Q: Which surface of the target, a DUF2073 domain-containing protein from Acidianus, does this 85-residue minibinder cover?

Target: MKEEIFLARDKCDLKTKMRECELIDLDKIYGLQETKHADLLLNCGELVIIIEETSTMRSADVTQIISTIDNLMKDKEKYGIRTDPKKYIGIVHSNSRVDSIGIKFLHSKTKGKMILNIANCCDDLPKKIRKYFSK

Starting binder: QLLNVSFTLVEIRVKNKNLSSSKQKSIKRQLEEYFSERYKGTDVDFMVFQDKDKKSGDPIYLILLESDDDTEELSKDFNIKLDVQ

Predicted structure:
């Protein structure tokens, strides 16, 4: 789990590539709580991105993202969110396998303000995130 | 103004549980080439995923498209072509 959390931060240099955003390790927010949650929060103001780092993407990874976004929407201040985000983006960042049931689940849950996607390598992740910004 | 995002999921099933690993990879590459050519010069992103049906063992391919294209025509075209294999 801890090694998976560092994948985007350490190997993909996400903090440097997304300097306009604040990258937060969600373990620091949840602390000793036993609530399951996604790995990373990227606060970009109008966009909030929740990232789950995994080797094999499964439905459980999607569930963790959805739960984290739902909790964040109910208590933005806990997550350091001082804006009113227009979109909430959940990304499963998988470095190997993807379960077909997980993909179908992810697709079925994308709606409204919550958009769910997958990224498969270090370059893919910031590229997909930037696509969600207004131009 | 935030980007409006629409997703389409295309499922292609190969009714041959004994398809070799090499041929399974070839089909994935052919799908990647098809969608790359179809959306050449556009901002449409796609990803092709490979798996197996847990009950039948048949290869499954899922294509996640950041597009609102009509999946019925795409699925029909590819399912017919691949079912012959």
């Amino acid at each position: 789990m801890k090694e998976e959390i560092f994948l985007a931060r350490d190997k993909c240099d996400l903090k440097t590539k997304m300097r306009e955003c604040e990258l937060i390790d969600l373990d620091k927010i949840y602390g000793l709580q036993e609530t399951k949650h996604a790995d990373l929060l990227l606060n970009c103001g109008e966009l909030v991105i929740i990232i789950e780092e995994t080797s094999t993407m499964r439905s459980a990874d999607v569930t963790q993202i959805i739960s984290t976004i739902d909790n964040l929407m109910k208590d933005k201040e806990k997550y350091g969110i001082r804006t009113d985000p227009k979109k909430y983006i959940g990304i499963v960042h998988s470095n190997s396998r993807v379960d077909s049931i997980g993909i179908k689940f992810l697709h079925s849950k994308t709606k409204g303000k919550m958009i769910l996607n997958i990224a498969n390598c270090c370059d893919d992740l910031p590229k997909k995130i930037r696509k969600y910004f207004s131009k | 103004q935030l980007l409006n995002v629409s997703f389409t999921l295309v499922e292609i099933r190969v009714k041959n549980k004994n398809l070799s690993s090499s041929k399974q990879k070839s089909i994935k590459r052919q799908l990647e080439e098809y969608f790359s050519e179809r959306y050449k010069g556009t901002d449409v992103d796609f990803m092709v995923f490979q798996d197996k049906d847990k009950k039948s063992g048949d290869p499954i391919y899922l294509i996640l498209l950041e597009s609102d294209d009509d999946t019925e025509e795409l699925s029909k075209d590819f399912n017919i072509k691949l079912d012959v294999q």

A: It covers the target's helix around Ile103, the strand from Ile115 to Ala119, and the C-terminal region around Tyr132. Structures and binding effects alike are computed, and none has been tested experimentally. Substituted residues are always the binder's, and the partners named for them are the target's.

Q: Leu2, in the binder's N-terminal loop, rests against Lys86 and Lys87. How does Leu2→Ile affect the predicted favourability of binding?

A: It is essentially unaffected, so the starting design stays. Isoleucine touches Glu46 and Lys87, apparently trading one contact for a comparable one.

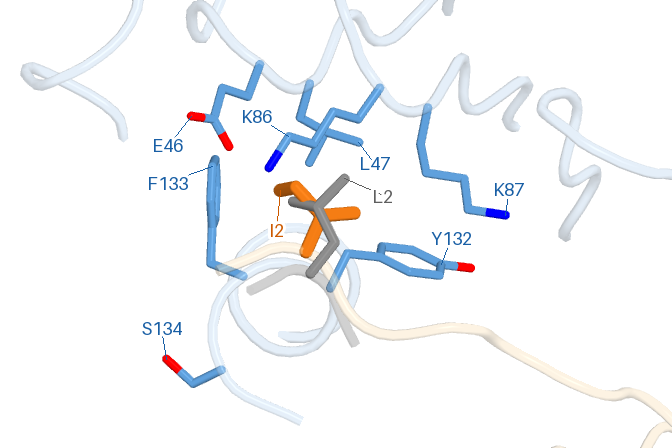
Leu2→Ile near target Glu46, Lys86 and Lys87, with the old side chain gray, the new one orange and target residues blue. These views use one predicted model apiece and draw its polar contacts as dashes; the description keeps to bonds found in a majority of the models.

Q: Glu66, on the third strand, hydrogen-bonds to Asn117 and forms a salt bridge with Lys131. Is Glu66→Pro deleterious?

A: Yes, severely, in the prediction. No reliable complex emerges. Proline cannot make either interaction and may also distort the strand.

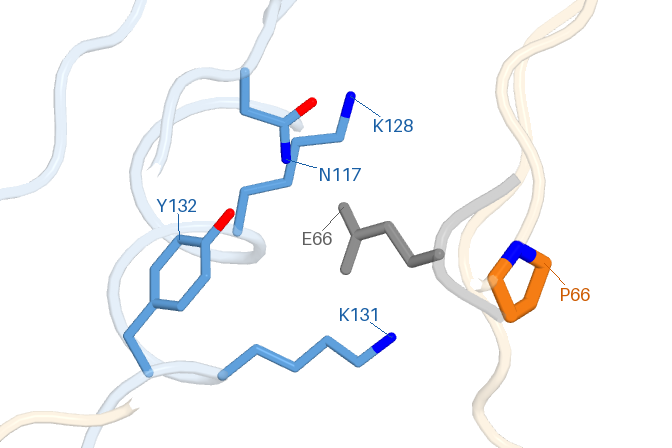
Glu66→Pro overlaid on the starting pose, near target Asn117 and Lys131.

Q: Claim: Glu66→Ala, at that same contact with Asn117 and Lys131, makes a better binder. Agree or disagree?

A: Disagree; it is predicted to bind far worse, with no dependable placement. Alanine fits a strand more easily than proline, so losing the carboxylate is probably damaging in itself.

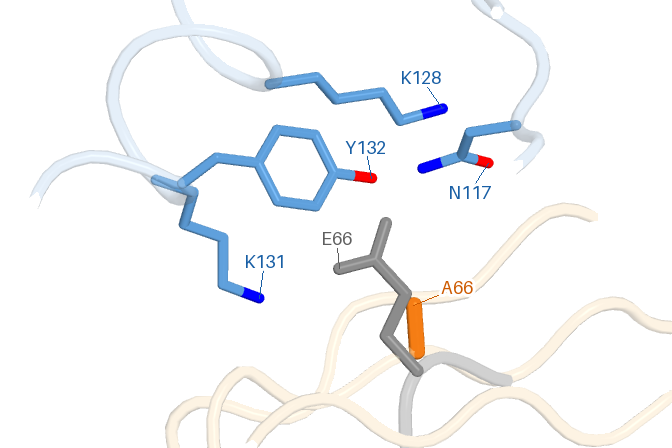
Glu66→Ala overlaid on the starting pose, near target Asn117 and Lys131.

Q: Leu9, on the first strand, lies against Ile103, Lys104 and His107. Which direction does binding move with Leu9→Gln?

A: Steeply downward, as modelled, and the binding position becomes uncertain. A polar amide probably suits this patch of helix less well than leucine's hydrocarbon.

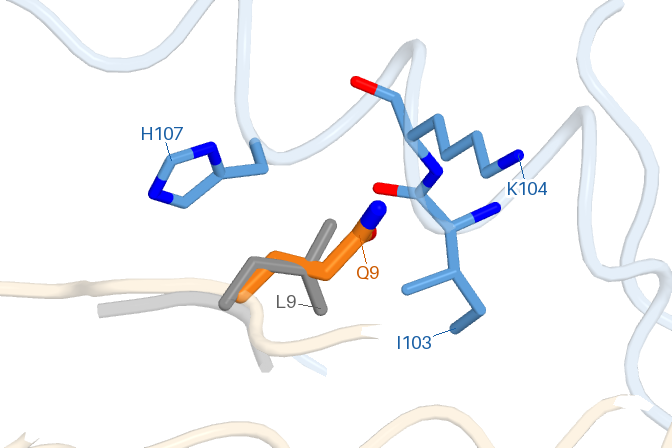
Leu9→Gln overlaid on the starting pose, near target Ile103, Lys104 and His107.

Q: Asp51, on the second strand, hydrogen-bonds to Ser100's side chain and backbone, close to the like-charged Asp99. How does Asp51→Gln affect binding?

A: Predicted binding drops sharply, leaving no trustworthy arrangement. A short carboxylate accepting hydrogen bonds at the start of the helix seems worth more than relief from charge repulsion.

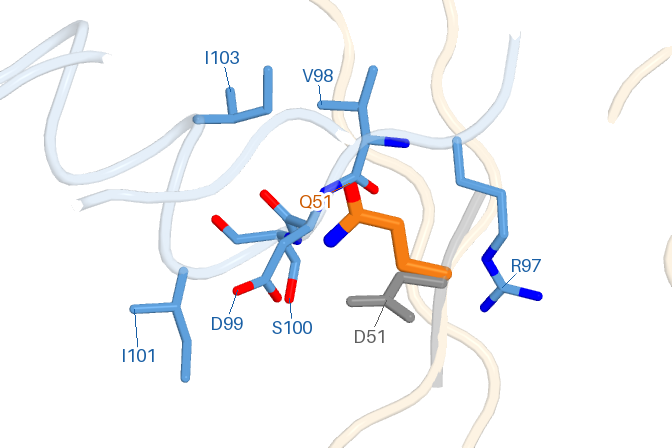
Asp51→Gln overlaid on the starting pose, near target Asp99 and Ser100.

Q: Phe7, on the first strand, contacts Ile115 and Asn117 and has a backbone hydrogen bond to His107. Is Phe7→Tyr deleterious?

A: Yes, it is predicted to be. Tyrosine touches Thr110 and Ile115 and hydrogen-bonds to Tyr132, but the His107 bond disappears, as does binder Val5's contact with Tyr132. Accommodating the hydroxyl may cost more than it returns.

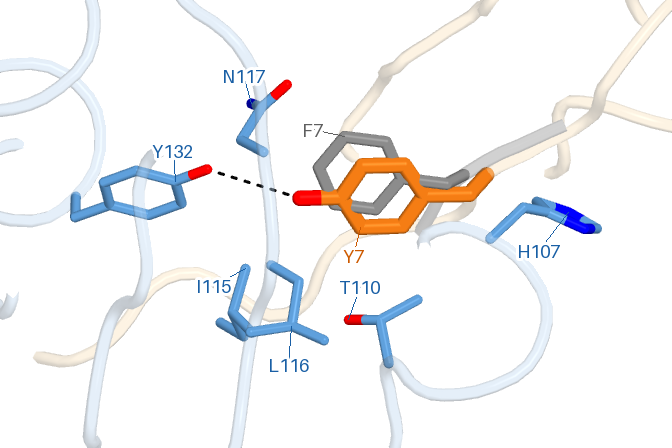
Phe7→Tyr near target His107, Thr110, Ile115 and Tyr132.

Q: Gln1 grazes the target's tail, Leu3 meets Tyr132, and third-strand Leu62 covers Ser100, Ile103 and Lys104. Claim: Gln1→Phe, Leu3→Met and Leu62→Ala together improve binding. Agree?

A: Disagree; the prediction is far worse and yields no credible complex. Alanine may leave a gap against the helix, but the three effects cannot be separated.

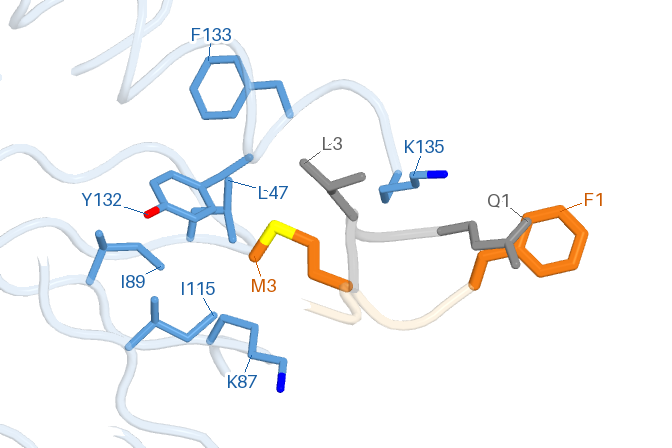
Leu3→Met and Gln1→Phe near target Tyr132, Phe133 and Lys135.

Q: Second-strand Asp45 and Glu66 both pair with Lys131, Glu66 also bonds to Asn117, and helical Glu72 has no steady partner. Where does binding go with Asp45→Ser, Glu66→Asp and Glu72→Val?

A: Far downward in the model, with no settled docking. Removing one acid and shortening another plausibly undermines the pairing with Lys131, though no single cause is isolated.

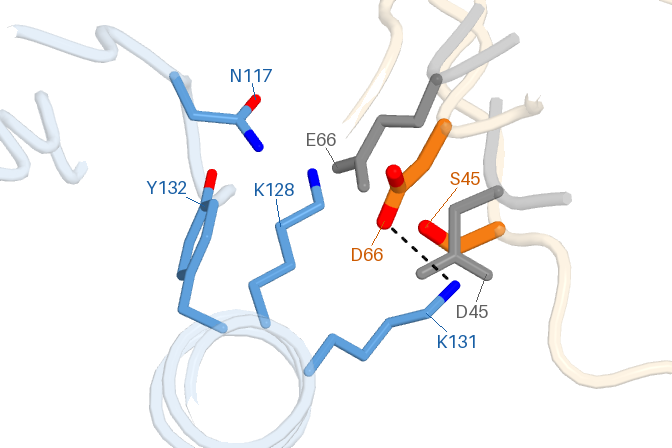
Glu66→Asp and Asp45→Ser near target Asn117, Lys128 and Lys131.

Q: Leu3 touches Tyr132, third-strand Leu64 skims Leu106, His107, Asn117 and Ile118, and Glu66 holds Asn117 and Lys131. How do Leu3→Pro, Leu64→Glu and Glu66→Asp affect binding?

A: It is expected to fall greatly, and the binder cannot be placed reliably. A stiffened loop, a charge beside hydrophobic residues and a shortened acid could each contribute.

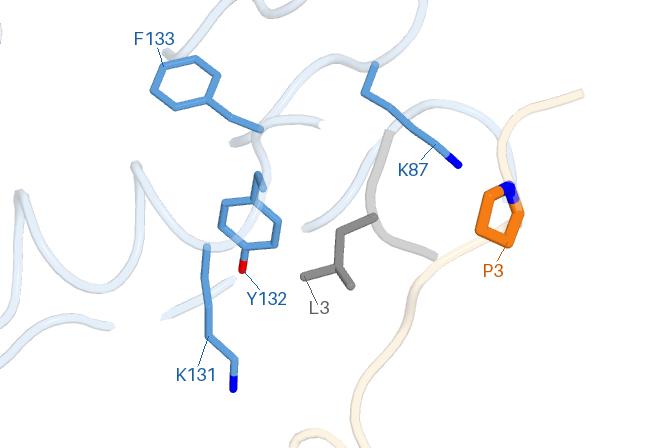
Leu3→Pro overlaid on the starting pose, near target Tyr132 and Phe133.

Q: Glu11, on the first strand, forms a salt bridge with Lys104. Is Glu11→His deleterious?

A: Yes, strongly so by prediction, and no convincing complex forms. Histidine is mostly neutral, which suggests Lys104 needs a negative partner here.

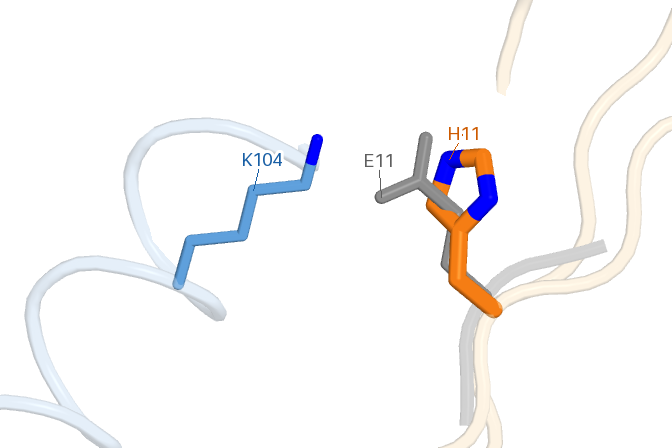
Glu11→His beside target Lys104.

Q: Leu3 rests on Tyr132. Claim: the Leu3→Val variant is a better binder than the starting design. Agree or disagree?

A: Agree, it is predicted to bind better and becomes the best design so far. Val3 touches Tyr132 and Ser134 and forms a backbone-to-backbone hydrogen bond with Tyr132. Valine favors extended conformations, which may align the loop with the target's tail. That apparently outweighs losing binder Phe7's bond to His107 and binder Leu62's contact with Lys104.

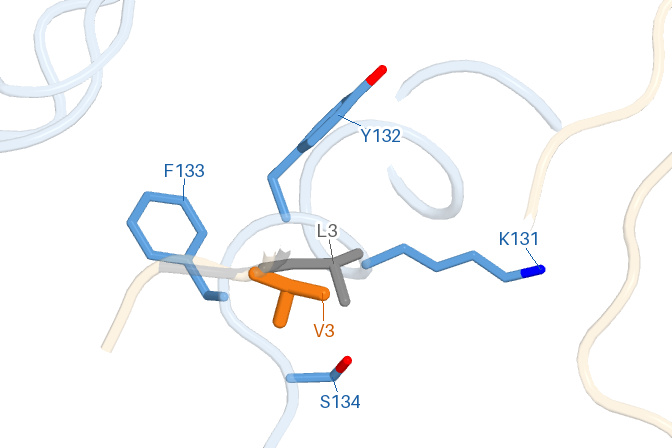
Leu3→Val near target Tyr132 and Ser134.

Q: In that design, Gln1 brushes the tail, Phe7 contacts Thr110, Ile115 and Asn117, and second-strand Met47 lies along Ile118, Ala119 and Asn120. Which way does binding move with Gln1→Gly, Phe7→Gln and Met47→Gln?

A: Upward, as computed, and all three are carried forward. Gln7 hydrogen-bonds to His107, Thr110 and the Leu116 backbone. Gln47 bonds to Asn117 and the Ile118 backbone and touches Lys128. Gly1 remains peripheral, while binder Asp45 switches from Lys131 to Lys128. Amides probably suit the polar groups along this strand, but the credit belongs to the set.

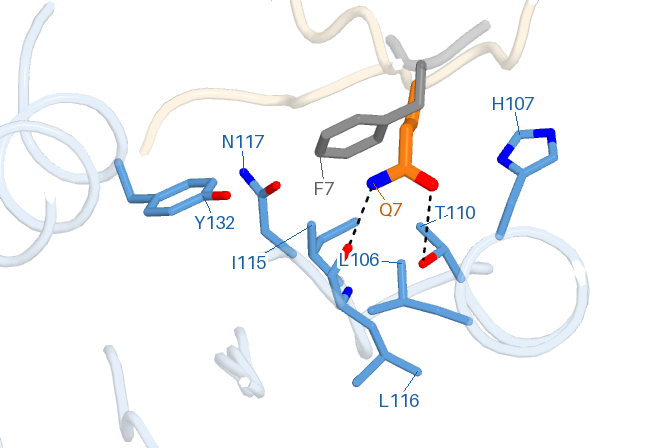
Phe7→Gln near target His107, Thr110 and Leu116.

Q: Phe49, on the second strand, nestles among Val98, Ile103 and Ile118. How does Phe49→Ser affect binding?

A: Predicted binding goes down, so phenylalanine stays. Serine reaches only Val98, and binder Gln47 loses both its hydrogen bonds. The ring likely fills a hydrophobic hollow and steadies the neighboring contacts.

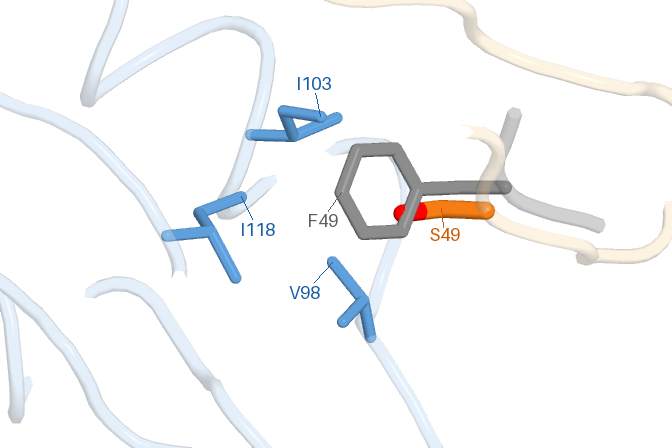
Phe49→Ser near target Val98, Ile103 and Ile118.

Q: Leu2 now touches Glu46, Leu47, Lys86 and Lys87, Leu62 meets Ser100 and Ile103, and loop residue Asp69 has no steady partner. Are Leu2→Ile, Leu62→Asn and Asp69→Glu together deleterious?

A: No; they are predicted to be advantageous, giving a new best design so far. Ile2 trades Lys86 for Phe133, Asn62 hydrogen-bonds to Ser100 while still touching Ile103, and Glu69 stays unengaged. Since Leu2→Ile was neutral in the starting design, Asn62 is a plausible contributor, though it is not tested alone.

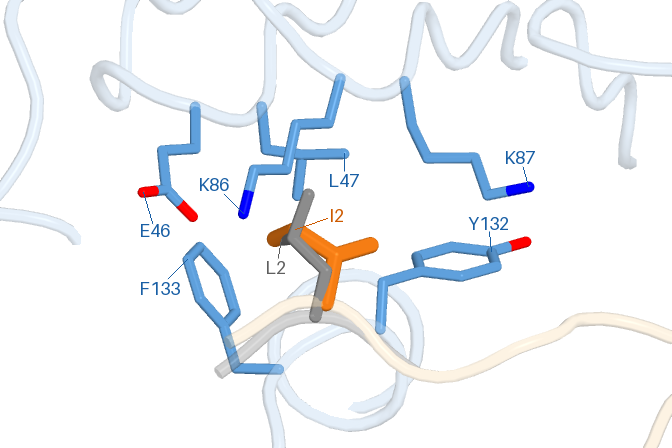
Leu2→Ile near target Glu46, Leu47, Lys87 and Phe133.

Q: Loop residue Val5 contacts Ile115 and Tyr132, Asp45 pairs with Lys128, and Gln47 bonds to Asn117 and Ile118. Claim: Val5→Met, Asp45→Trp and Gln47→Val beat the best design so far. Agree?

A: Disagree; modelled binding is far worse. Trp45 spreads from Asn117 to Tyr132 and bonds to the Ile118 backbone, but the salt bridge is gone. Val47 only grazes Ile118, and Met5 shifts to Lys131. Broad contact apparently cannot replace the specific interactions lost.

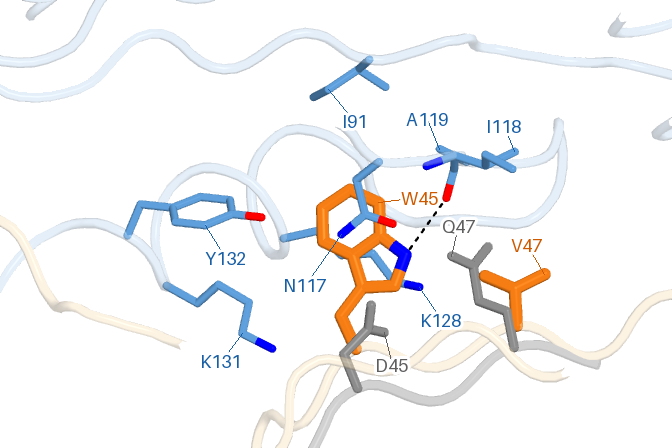
Asp45→Trp and Gln47→Val near target Asn117, Ile118 and Lys128.

Q: Phe49 sits among Val98, Ile103 and Ile118, Asn62 engages Ser100 and Ile103, and loop residue Asp68 brushes Lys135. Where does binding move with Phe49→Ile, Asn62→Pro and Asp68→Leu?

A: Sharply downward by prediction, with no secure placement. Proline may disrupt the strand and isoleucine may underfill the hollow, though their shares are unknown.

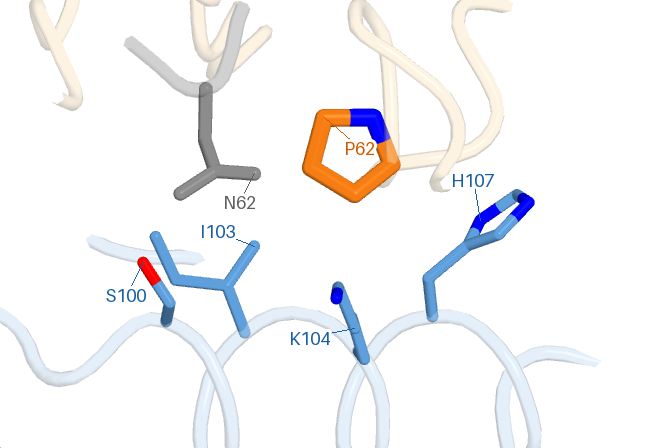
Asn62→Pro overlaid on the earlier pose, near target Ser100 and Ile103.

Q: Gly1 and Val3 now make backbone hydrogen bonds with Ser134 and Tyr132 respectively, and Glu66 bonds to Asn117 and Tyr132. How do Gly1→Gln, Val3→Leu and Glu66→Asp affect binding?

A: It is expected to go down. Gln1 hardly engages the target, Leu3 touches Phe133 and Ser134, and both backbone pairings vanish. Asp66 keeps Asn117 but loses Tyr132. Together they seem to loosen the hold on the target's C-terminal region.

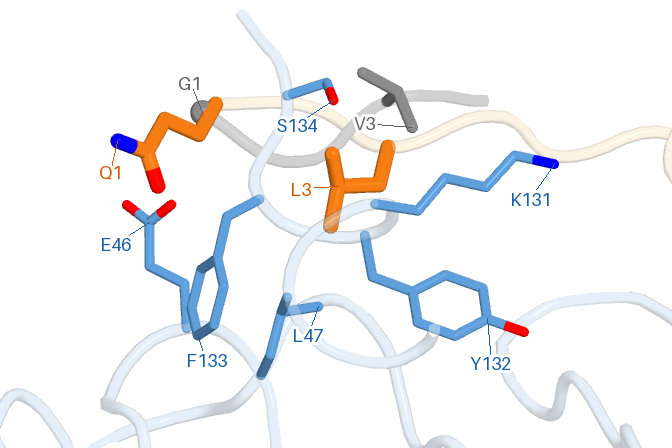
Val3→Leu and Gly1→Gln near target Tyr132, Phe133 and Ser134.

Q: Thr8, on the first strand, only skims His107. Is Thr8→Ser deleterious?

A: Yes, according to the prediction. Serine skims His107 too, so local contacts do not explain it. Binder Glu66 loses Tyr132, perhaps because threonine supports the sheet's shape better.

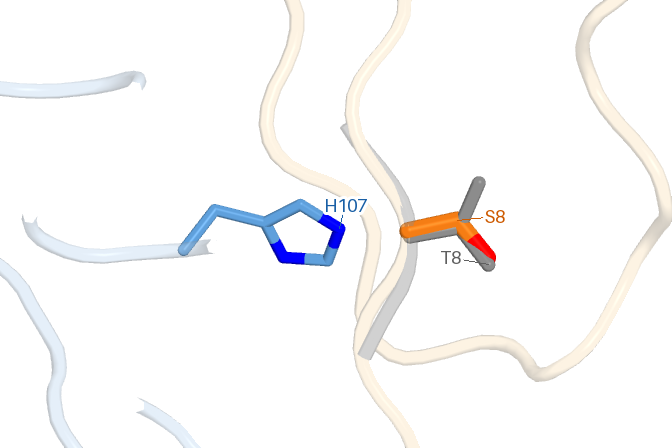
Thr8→Ser beside target His107.

Q: Gln7 bonds to His107, Thr110 and Leu116, loop residue Val44 has no steady partner, and Asp68 brushes Lys135. Claim: Gln7→His, Val44→Ser and Asp68→Ser improve binding. Agree?

A: Disagree; it is predicted to be far worse. His7 makes only faint contact, and neither serine engages the target. Binder Asp45 also loses Lys128, and binder Glu66 loses Tyr132. A rigid ring may be unable to copy glutamine's hydrogen bonds, though the serines could contribute.

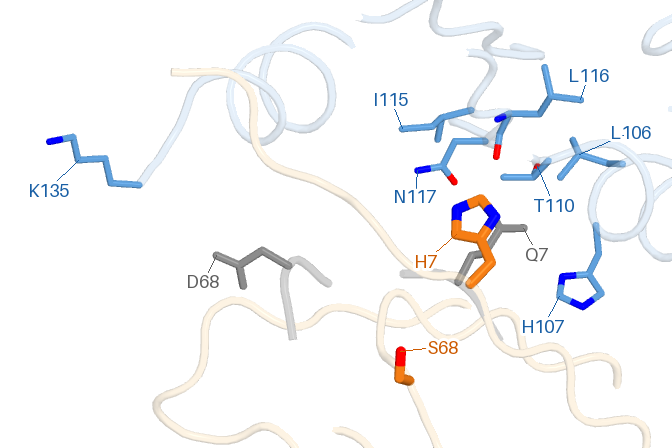
Gln7→His and Asp68→Ser near target His107, Thr110, Leu116 and Lys135.

Q: Which design is best overall?

A: The one carrying Gln1→Gly, Leu2→Ile, Leu3→Val, Phe7→Gln, Met47→Gln, Leu62→Asn and Asp69→Glu. It is predicted to bind far better than the start, with a confidently modelled interface.

Final binder: GIVNVSQTLVEIRVKNKNLSSSKQKSIKRQLEEYFSERYKGTDVDFQVFQDKDKKSGDPIYNILLESDEDTEELSKDFNIKLDVQ

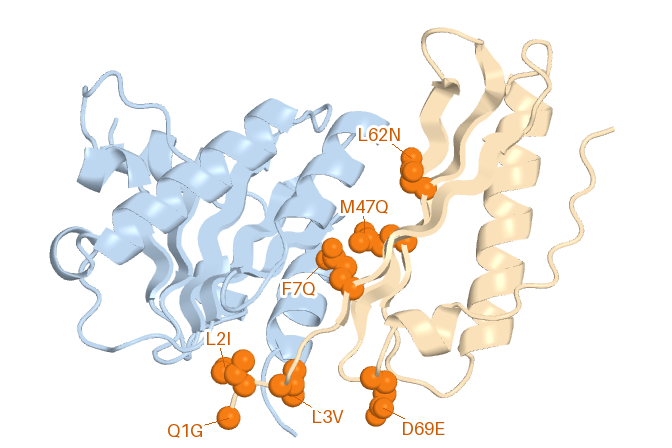
The final complex, with the target pale blue, the binder pale orange and side chains that differ from the start as orange spheres.

Q: What does this target want from a binder?

A: The predictions favor hydrophobic side chains at binder positions 9 and 49, leucine and phenylalanine, against the patch around target Ile103. Around these they favor acids of suitable reach: Glu11 for Lys104, Asp51 for Ser100, and Glu66 for Asn117 and Tyr132. Valine at position 3 supports backbone pairing with the target's C-terminal region, and threonine at 8 seems to help indirectly.

With evidence only from combined substitutions, they also favor Gly1, Asp45 for Lys128, and amides at 7, 47 and 62 to meet polar side chains and exposed backbone.

They disfavor removing those acids, making positions 9 or 49 polar, placing proline in the strands, and trading well-placed hydrogen bonds or salt bridges for bulk.